Mutating a minibinder against a glycine N-acyltransferase-like protein

The target is a glycine N-acyltransferase-like protein from teleost fish, possibly a single domain of it.

Target sequence: MEIFKAVASEKGVPSSTLAVCHTMILEDVSKLPQVDSSGISLSSLDESHLGLVNQMWKFAKDEIAVSMIRNMITHFPSCCVLDPEGKPVSWMLMYVSCAMGMLYTLPEHRGKGYAKVVVSTMAKRLHTEGYPVYCFVEPENMVSYRLFKNLGFSEDPLYKHVFYTFNEHKIFQG

Starting binder, 64 residues: MKIERIKPKILSKSEARKQFEDLLDDVVEDDGSILLIAHGPVEEDPDSDEVDYLLEAWVLRRKQ

Backbone model:
Amino acid sequence: MEIFKAVASEKGVPSSTLAVCHTMILEDVSKLPQVDSSGISLSSLDESHLGLVNQMWKFAKDEIAVSMIRNMITHFPSCCVLDPEGKPVSWMLMYVSCAMGMLYTLPEHRGKGYAKVVVSTMAKRLHTEGYPVYCFVEPENMVSYRLFKNLGFSEDPLYKHVFYTFNEHKIFQG
Amino acid sequence: MKIERIKPKILSKSEARKQFEDLLDDVVEDDGSILLIAHGPVEEDPDSDEVDYLLEAWVLRRKQ
């Protein structure tokens, strides 16, 4: 997908590629393994969670990202695990393109099977609501890739997703 | 300062190029920036316009 960077170059506009992602699809939701969610408190994200989600998103460095995440939380499906104080500790959102994404689990809450519960819950909800069930995974993220494969997702060999910025004058801070 | 979302639409290659060119010109005129999430082919066929693109764009416009 070099046409967008080529256009920017022709116009002298700076650009960056933030990520190139595989597309992974769950074609048959009935193939989801049973996932035990007993004792796990599940909810949707709301606007009070915006700061936390923005803080943990790899590409979130500016007001564009905040507005994007607010729109996703406000208008599209999401799923999170809550701790006893009602704080999200693992979550997933849906992009406007209908892809599931921004899967994150707080480090102190990893190894508890929360990501598997969140992805499975989100996939079933999207299917019931008539959405396609798919996500983006960076090639180097083998943990997420394995998680989605074990849940029945497979790569789409024909299509990818690419994140770009254009006319941004600041370097992203890690 | 204005931040807005461009609704995604399935596009041919030539439509995607044209839509992005127009958006970029408009955004640059307002000293703005774009976050683009583009769905498209792994391999582009230079001789074909038959592959679908989907563009999700988030636009910041700055007027100082």
């Amino acid at each position: 997908m070099e046409i967008f960077k080529a256009v920017a170059s022709e116009k002298g506009v700076p650009s960056s590629t933030l990520a190139v992602c595989h597309t992974m699809i769950l074609e048959d939701v009935s193939k989801l393994p049973q996932v035990d969610s007993s004792g796990i408190s599940l909810s949707s994200l709301d606007e009070s969670h915006l700061g936390l989600v923005n803080q943990m998103w790899k590409f979130a460095k500016d007001e564009i990202a905040v507005s994007m995440i607010r729109n996703m939380i406000t208008h599209f499906p999401s799923c999170c695990v809550l701790d006893p104080e009602g704080k999200p500790v693992s979550w997933m959102l849906m992009y406007v393109s209908c892809a599931m994404g921004m899967l994150y689990t707080l480090p102190e809450h990893r190894g508890k099977g929360y990501a598997k519960v969140v992805v499975s819950t989100m996939a079933k909800r999207l299917h019931t609501e008539g959405y396609p069930v798919y996500c983006f995974v960076e090639p180097e993220n083998m943990v997420s890739y394995r998680l989605f494969k074990n849940l029945g997702f497979s790569e789409d060999p024909l299509y990818k997703h690419v994140f770009y910025t254009f006319n941004e004058h600041k370097i992203f801070q890690g | 300062m204005k931040i807005e979302r461009i609704k995604p639409k399935i596009l041919s290659k030539s439509e995607a190029r044209k839509q992005f060119e127009d958006l970029l010109d408009d955004v640059v005129e307002d000293d703005g920036s774009i976050l683009l999430i583009a769905h498209g082919p792994v391999e582009e066929d230079p001789d074909s316009d038959e592959v679908d693109y989907l563009l999700e764009a988030w636009v910041l416009r700055r007027k100082q």

The site centres on target strand Y159 to F166, which pairs with the binder's second strand. On one side, the binder's helix meets the target's N-terminal helix. On the other, its sheet faces target I64, V96 and their neighbours.

All structures and outcomes here are computed, and none has been confirmed by experiment. Each variant is built on and compared with the reference, the best design so far.

Problem. Would F20Y, L36V, E56F and L60F leave the binder binding any differently from the reference?

Solution. Yes, far more weakly, by prediction. In the reference, helix residue F20 and second-strand L36 both touch target F4 and F166, while third-strand E56 and L60 touch target V96 and I64, respectively. The variant cannot be placed reliably on the target, so its contacts offer no explanation.

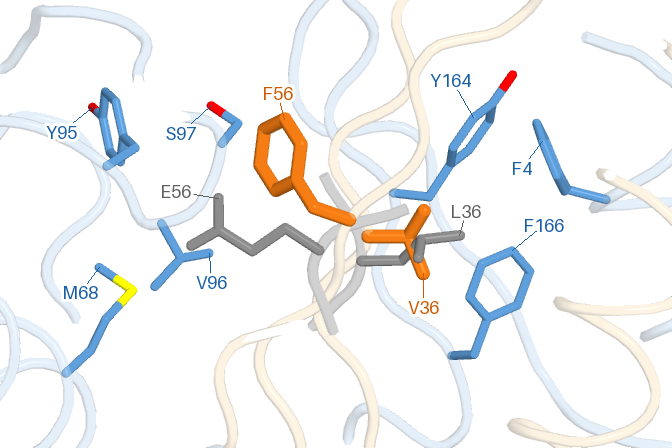
L36V and E56F near target F4, V96 and F166, with old side chains gray, new ones orange and target residues blue. In every panel, a dashed line is a polar contact in that particular model; the text goes by what most predictions agree on, which may be fewer bonds.

Problem. Do I34V and E56P make this a better binder?

Solution. No, it is predicted to be a worse one. Second-strand V34 keeps its backbone hydrogen bond with target F166, and P56 still touches target V96. Proline lacks a backbone NH and may disturb the binder's sheet, though neither mutation is isolated.

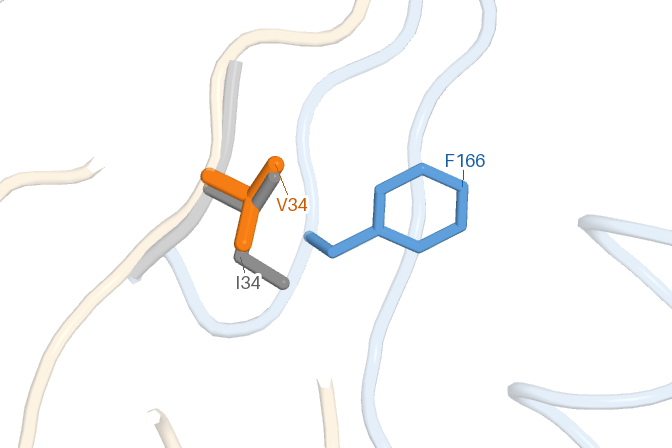
I34V beside target F166.

Problem. Is the variant with H39K and L60E better than, worse than or the same as the reference?

Solution. Better in predicted binding, and it becomes the reference. On the second strand, K39 keeps histidine's contacts with target Y159 and H161 but loses the hydrogen bond to the latter. E60 still touches target I64, despite nearby acidic target D62. New hydrogen bonds from binder E44 and D52 to target E2 and Y159 may account for the gain.

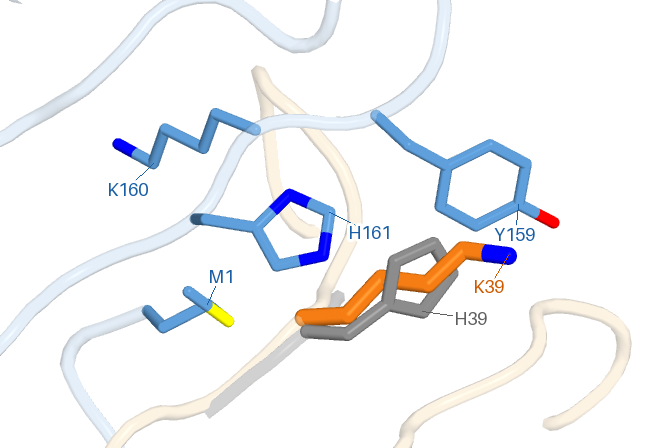
H39K beside target Y159, K160 and H161.

Problem. Could R5V boost affinity for the target?

Solution. Yes, modelled binding improves, and V5 is carried forward. This first-strand arginine only grazes target N71 and V96, and valine grazes just the latter. Contacts explain little here, but valine's preference for strands may steady the binder.

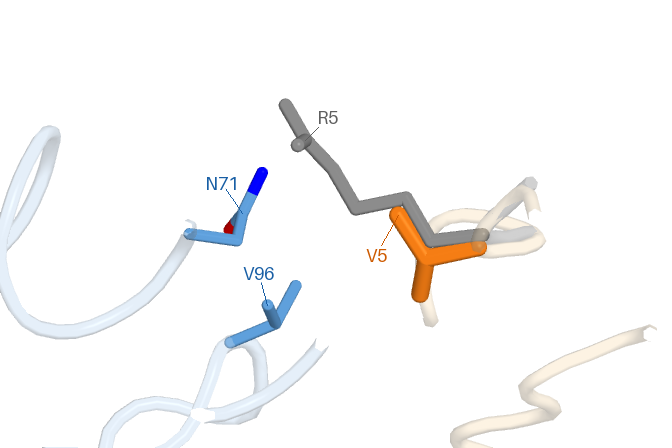
R5V near target N71 and V96.

Problem. Would P8H and G32A change how the binder holds the target?

Solution. Yes, it is expected to hold more weakly. Both sit in loops. P8 rests against target V96 and S97, whereas H8 finds no lasting contact. A32 preserves the backbone hydrogen bond to target N167. Lost packing, at position 8 and between the binder's helix and target V13, is a plausible cause.

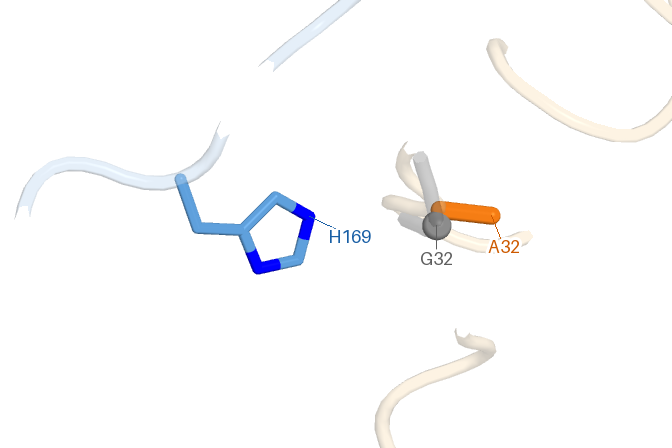
G32A near target H169.

Problem. Do K13I, V28I, S33A and E56D improve the binder?

Solution. No, predicted binding worsens. On the helix, I13 still touches target I3, and I28 reaches target K11 as well as V13. Second-strand A33 settles against target N167 and I171. However, E56 touches target Y95 and hydrogen-bonds to target S97, and the shorter D56 trades these for a bond to the target V96 backbone, perhaps a poor exchange.

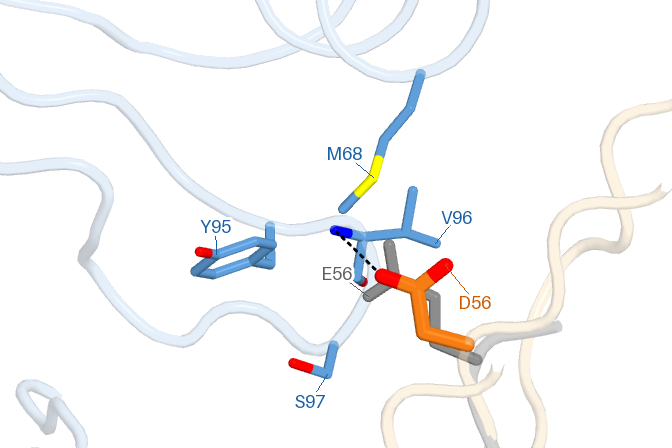
E56D beside target Y95, V96 and S97.

Problem. How does the variant with F20L and S33E compare with the reference?

Solution. It is predicted to bind about the same and is not kept. L20 retains contact with target F4, V7 and F166, suggesting that a ring is not essential here. Where serine only skims the target, E33 hydrogen-bonds to the target H169 backbone, but repulsion from target D62 and E168 may cancel the benefit.

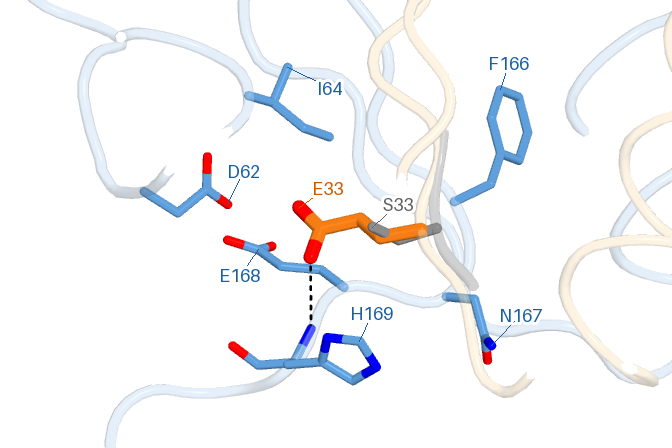
S33E among target D62, E168 and H169.

Problem. Could E56M strengthen binding?

Solution. No, it reduces predicted binding. Methionine lies against target Y95, V96 and S97 but cannot reproduce glutamate's hydrogen bonds to that serine. As a lone mutation, it suggests that these polar contacts are worth more here than extra hydrophobic surface.

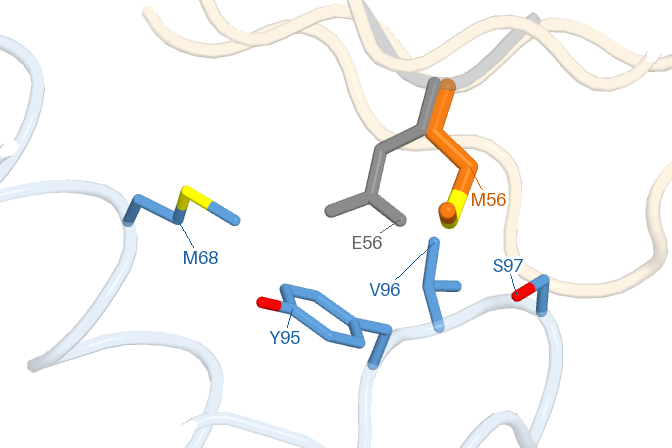
E56M beside target Y95, V96 and S97.

Problem. Would P8V, E21R, S33D and L36I make any difference to binding?

Solution. Essentially none is predicted, so the reference stands. On the helix, R21 turns repulsion from target E10 into a salt bridge, but sits near positive target K11. V8 loses proline's contacts, D33 approaches acidic target D62, and I36 keeps its strand pairing while losing target F4. Gains and losses may balance.

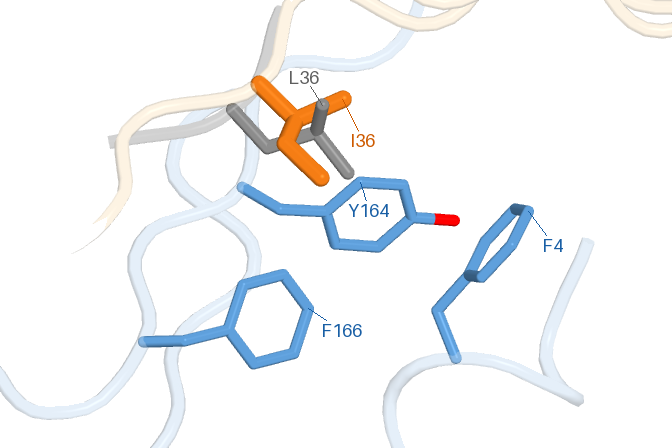
L36I near target F4, Y164 and F166.

Problem. Do K7L, E15V, E50L and A57I make a better binder?

Solution. Yes, by prediction, and all four enter the reference. Loop residue K7 has no persistent contact, whereas L7 nestles against target V96 and S97, taking over from binder P8. Positions 15, 50 and 57 have no steady contact before or after. Leucine's hydrophobic fit is a plausible explanation, but its share cannot be separated from theirs.

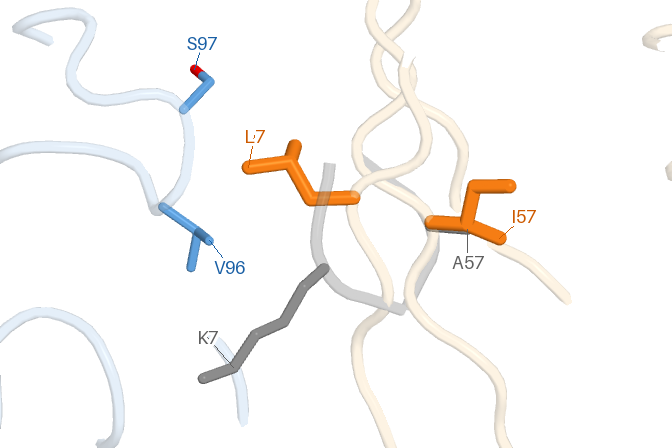
K7L and A57I with target V96 and S97.

Problem. Is binding better, worse or the same with M1L, F20V, S33A and A38Y?

Solution. Worse, as computed. L1 still touches target E63, and position 33 stays peripheral. Second-strand Y38 adds contacts with target F4, K160 and V162, but the small V20 no longer reaches target F166, and the binder's helix loses target V13. The added bulk may not make up for a less well seated helix.

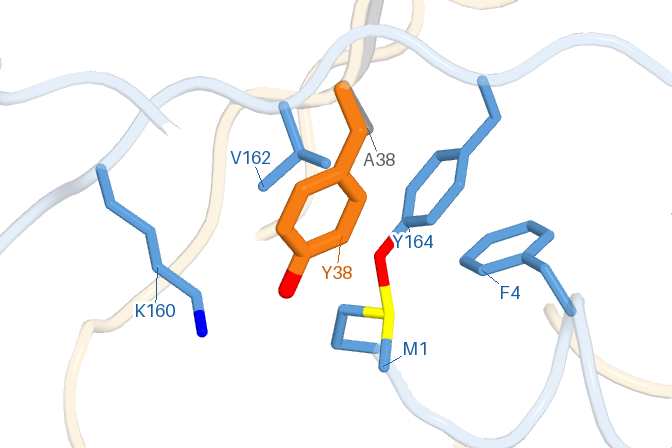
A38Y among target M1, F4, K160, V162 and Y164.

Problem. Could L36Q raise affinity?

Solution. No, predicted binding stays level, and L36 remains. Glutamine gives up packing against target F4 and F166 but keeps both contact and a backbone hydrogen bond with target Y164. Strand pairing may matter more here than the side chain.

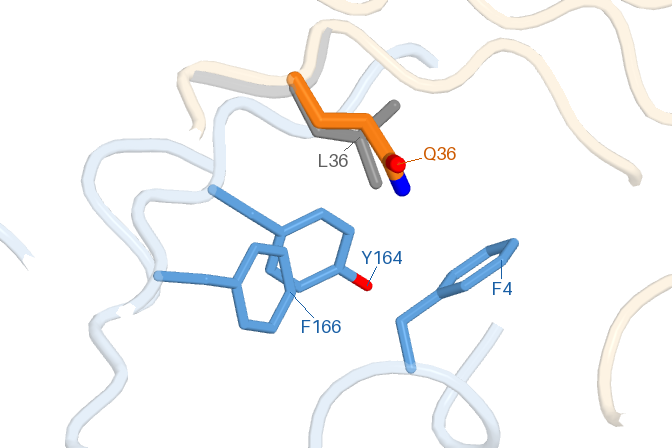
L36Q near target F4, Y164 and F166.

Problem. Would D52Q alter the strength of binding?

Solution. No, it is predicted to be much the same, and D52 stays. This loop position loses its hydrogen bond to target Y159 but still leans on that residue. Either the bond contributes little, or a regained one between binder E56 and target S97 may compensate.

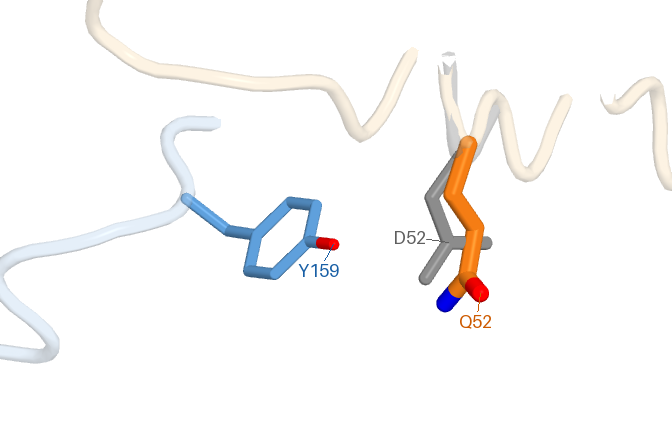
D52Q beside target Y159.

Problem. Do R17Q, F20L, I37V and E56T give a better binder?

Solution. No, a far worse one is predicted. Helix residue Q17 loses arginine's salt bridge to target E10, L20 this time misses target F166, and second-strand V37 exchanges target Y95 for H161. T56 rests on target V96, which E56 only brushes in the current reference. Since F20L is tolerated alongside S33E, the other mutations or the combination seem likelier causes.

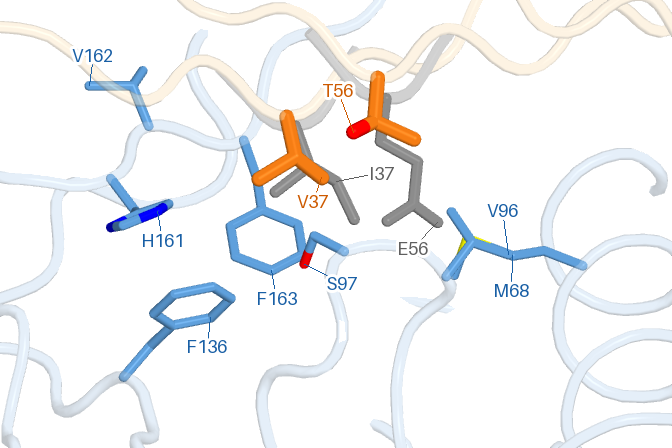
I37V and E56T with target V96, F136, H161 and F163.

Problem. Does the variant with G32L, V42W, E56G and W58P fare better, worse or the same?

Solution. Far worse in predicted binding. L32 keeps its backbone bond, and loop residue W42 adds target V20 and H22 to valine's contacts. But third-strand W58 covers target I64, S67, M68 and N71, all of which P58 abandons, while G56 hardly meets target V96. Besides that lost packing, glycine and proline so close together may destabilize the strand.

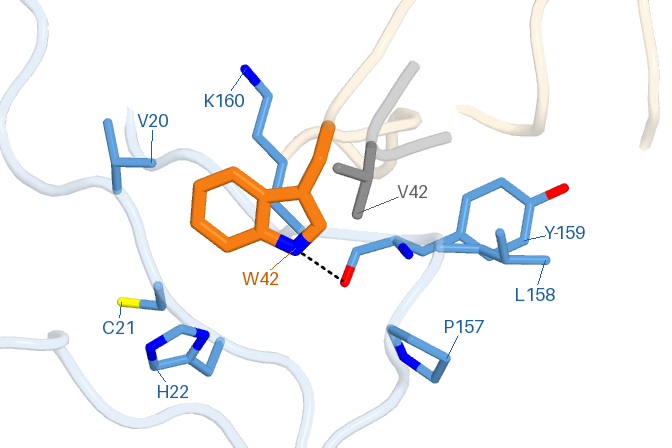
V42W among target V20, H22, L158, Y159 and K160.

Problem. Could A16R and F20M tighten binding?

Solution. No, modelled binding falls sharply. On the helix, R16 presses against target I3, which alanine scarcely reaches, and M20 keeps phenylalanine's partners. These contacts do not explain the drop. Elsewhere, binder L7 loses target V96 and S97, and binder L24 loses target V13, so the binder may have shifted.

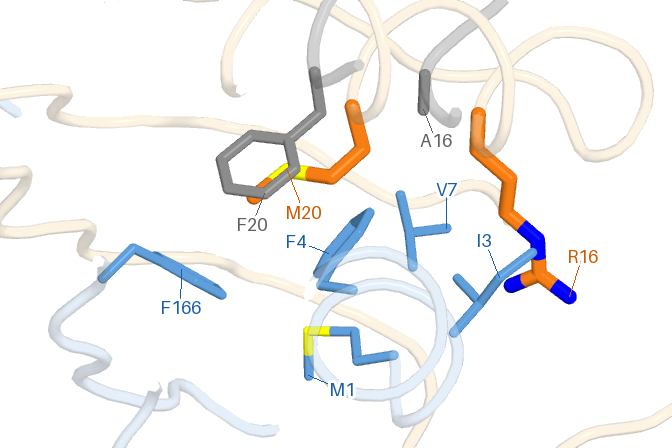
F20M and A16R near target I3, F4, V7 and F166.

The best design carries R5V, K7L, E15V, H39K, E50L, A57I and L60E, and is predicted to bind far better than the start, with a confidently modelled interface.

Final sequence: MKIEVILPKILSKSVARKQFEDLLDDVVEDDGSILLIAKGPVEEDPDSDLVDYLLEIWVERRKQ

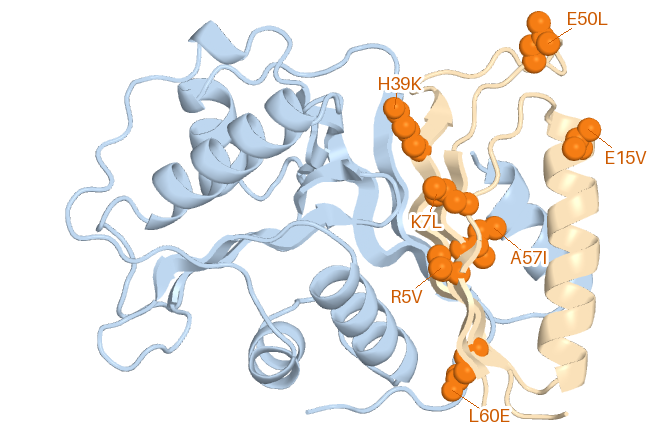
The final complex, with the target pale blue, the binder pale orange and side chains that differ from the start as orange spheres.

The predictions favor a binder that pairs with the target's strand through the backbones of I34, L36, A38, G40 and V42, with some side-chain freedom at position 36. Hydrophobic side chains surround this pairing: I37 against target Y95, F136 and F163, a large residue such as F20 against target F4, V7 and F166, and L24 and V28 by target V13. W58 covers the helix bearing target I64, and a nonpolar loop residue such as L7 meets target V96. Binder R17 and D25 supply charges complementary to target E10 and K11.

The predictions also favor valine over arginine at binder position 5, and keeping glutamate at 56, where every variant with a replacement fares worse, though only E56M is tested alone. On the less certain evidence of combined mutations, they argue against proline or glycine in the third strand, shrinking F20 to valine, and adding bulk in one place while giving up established packing in another.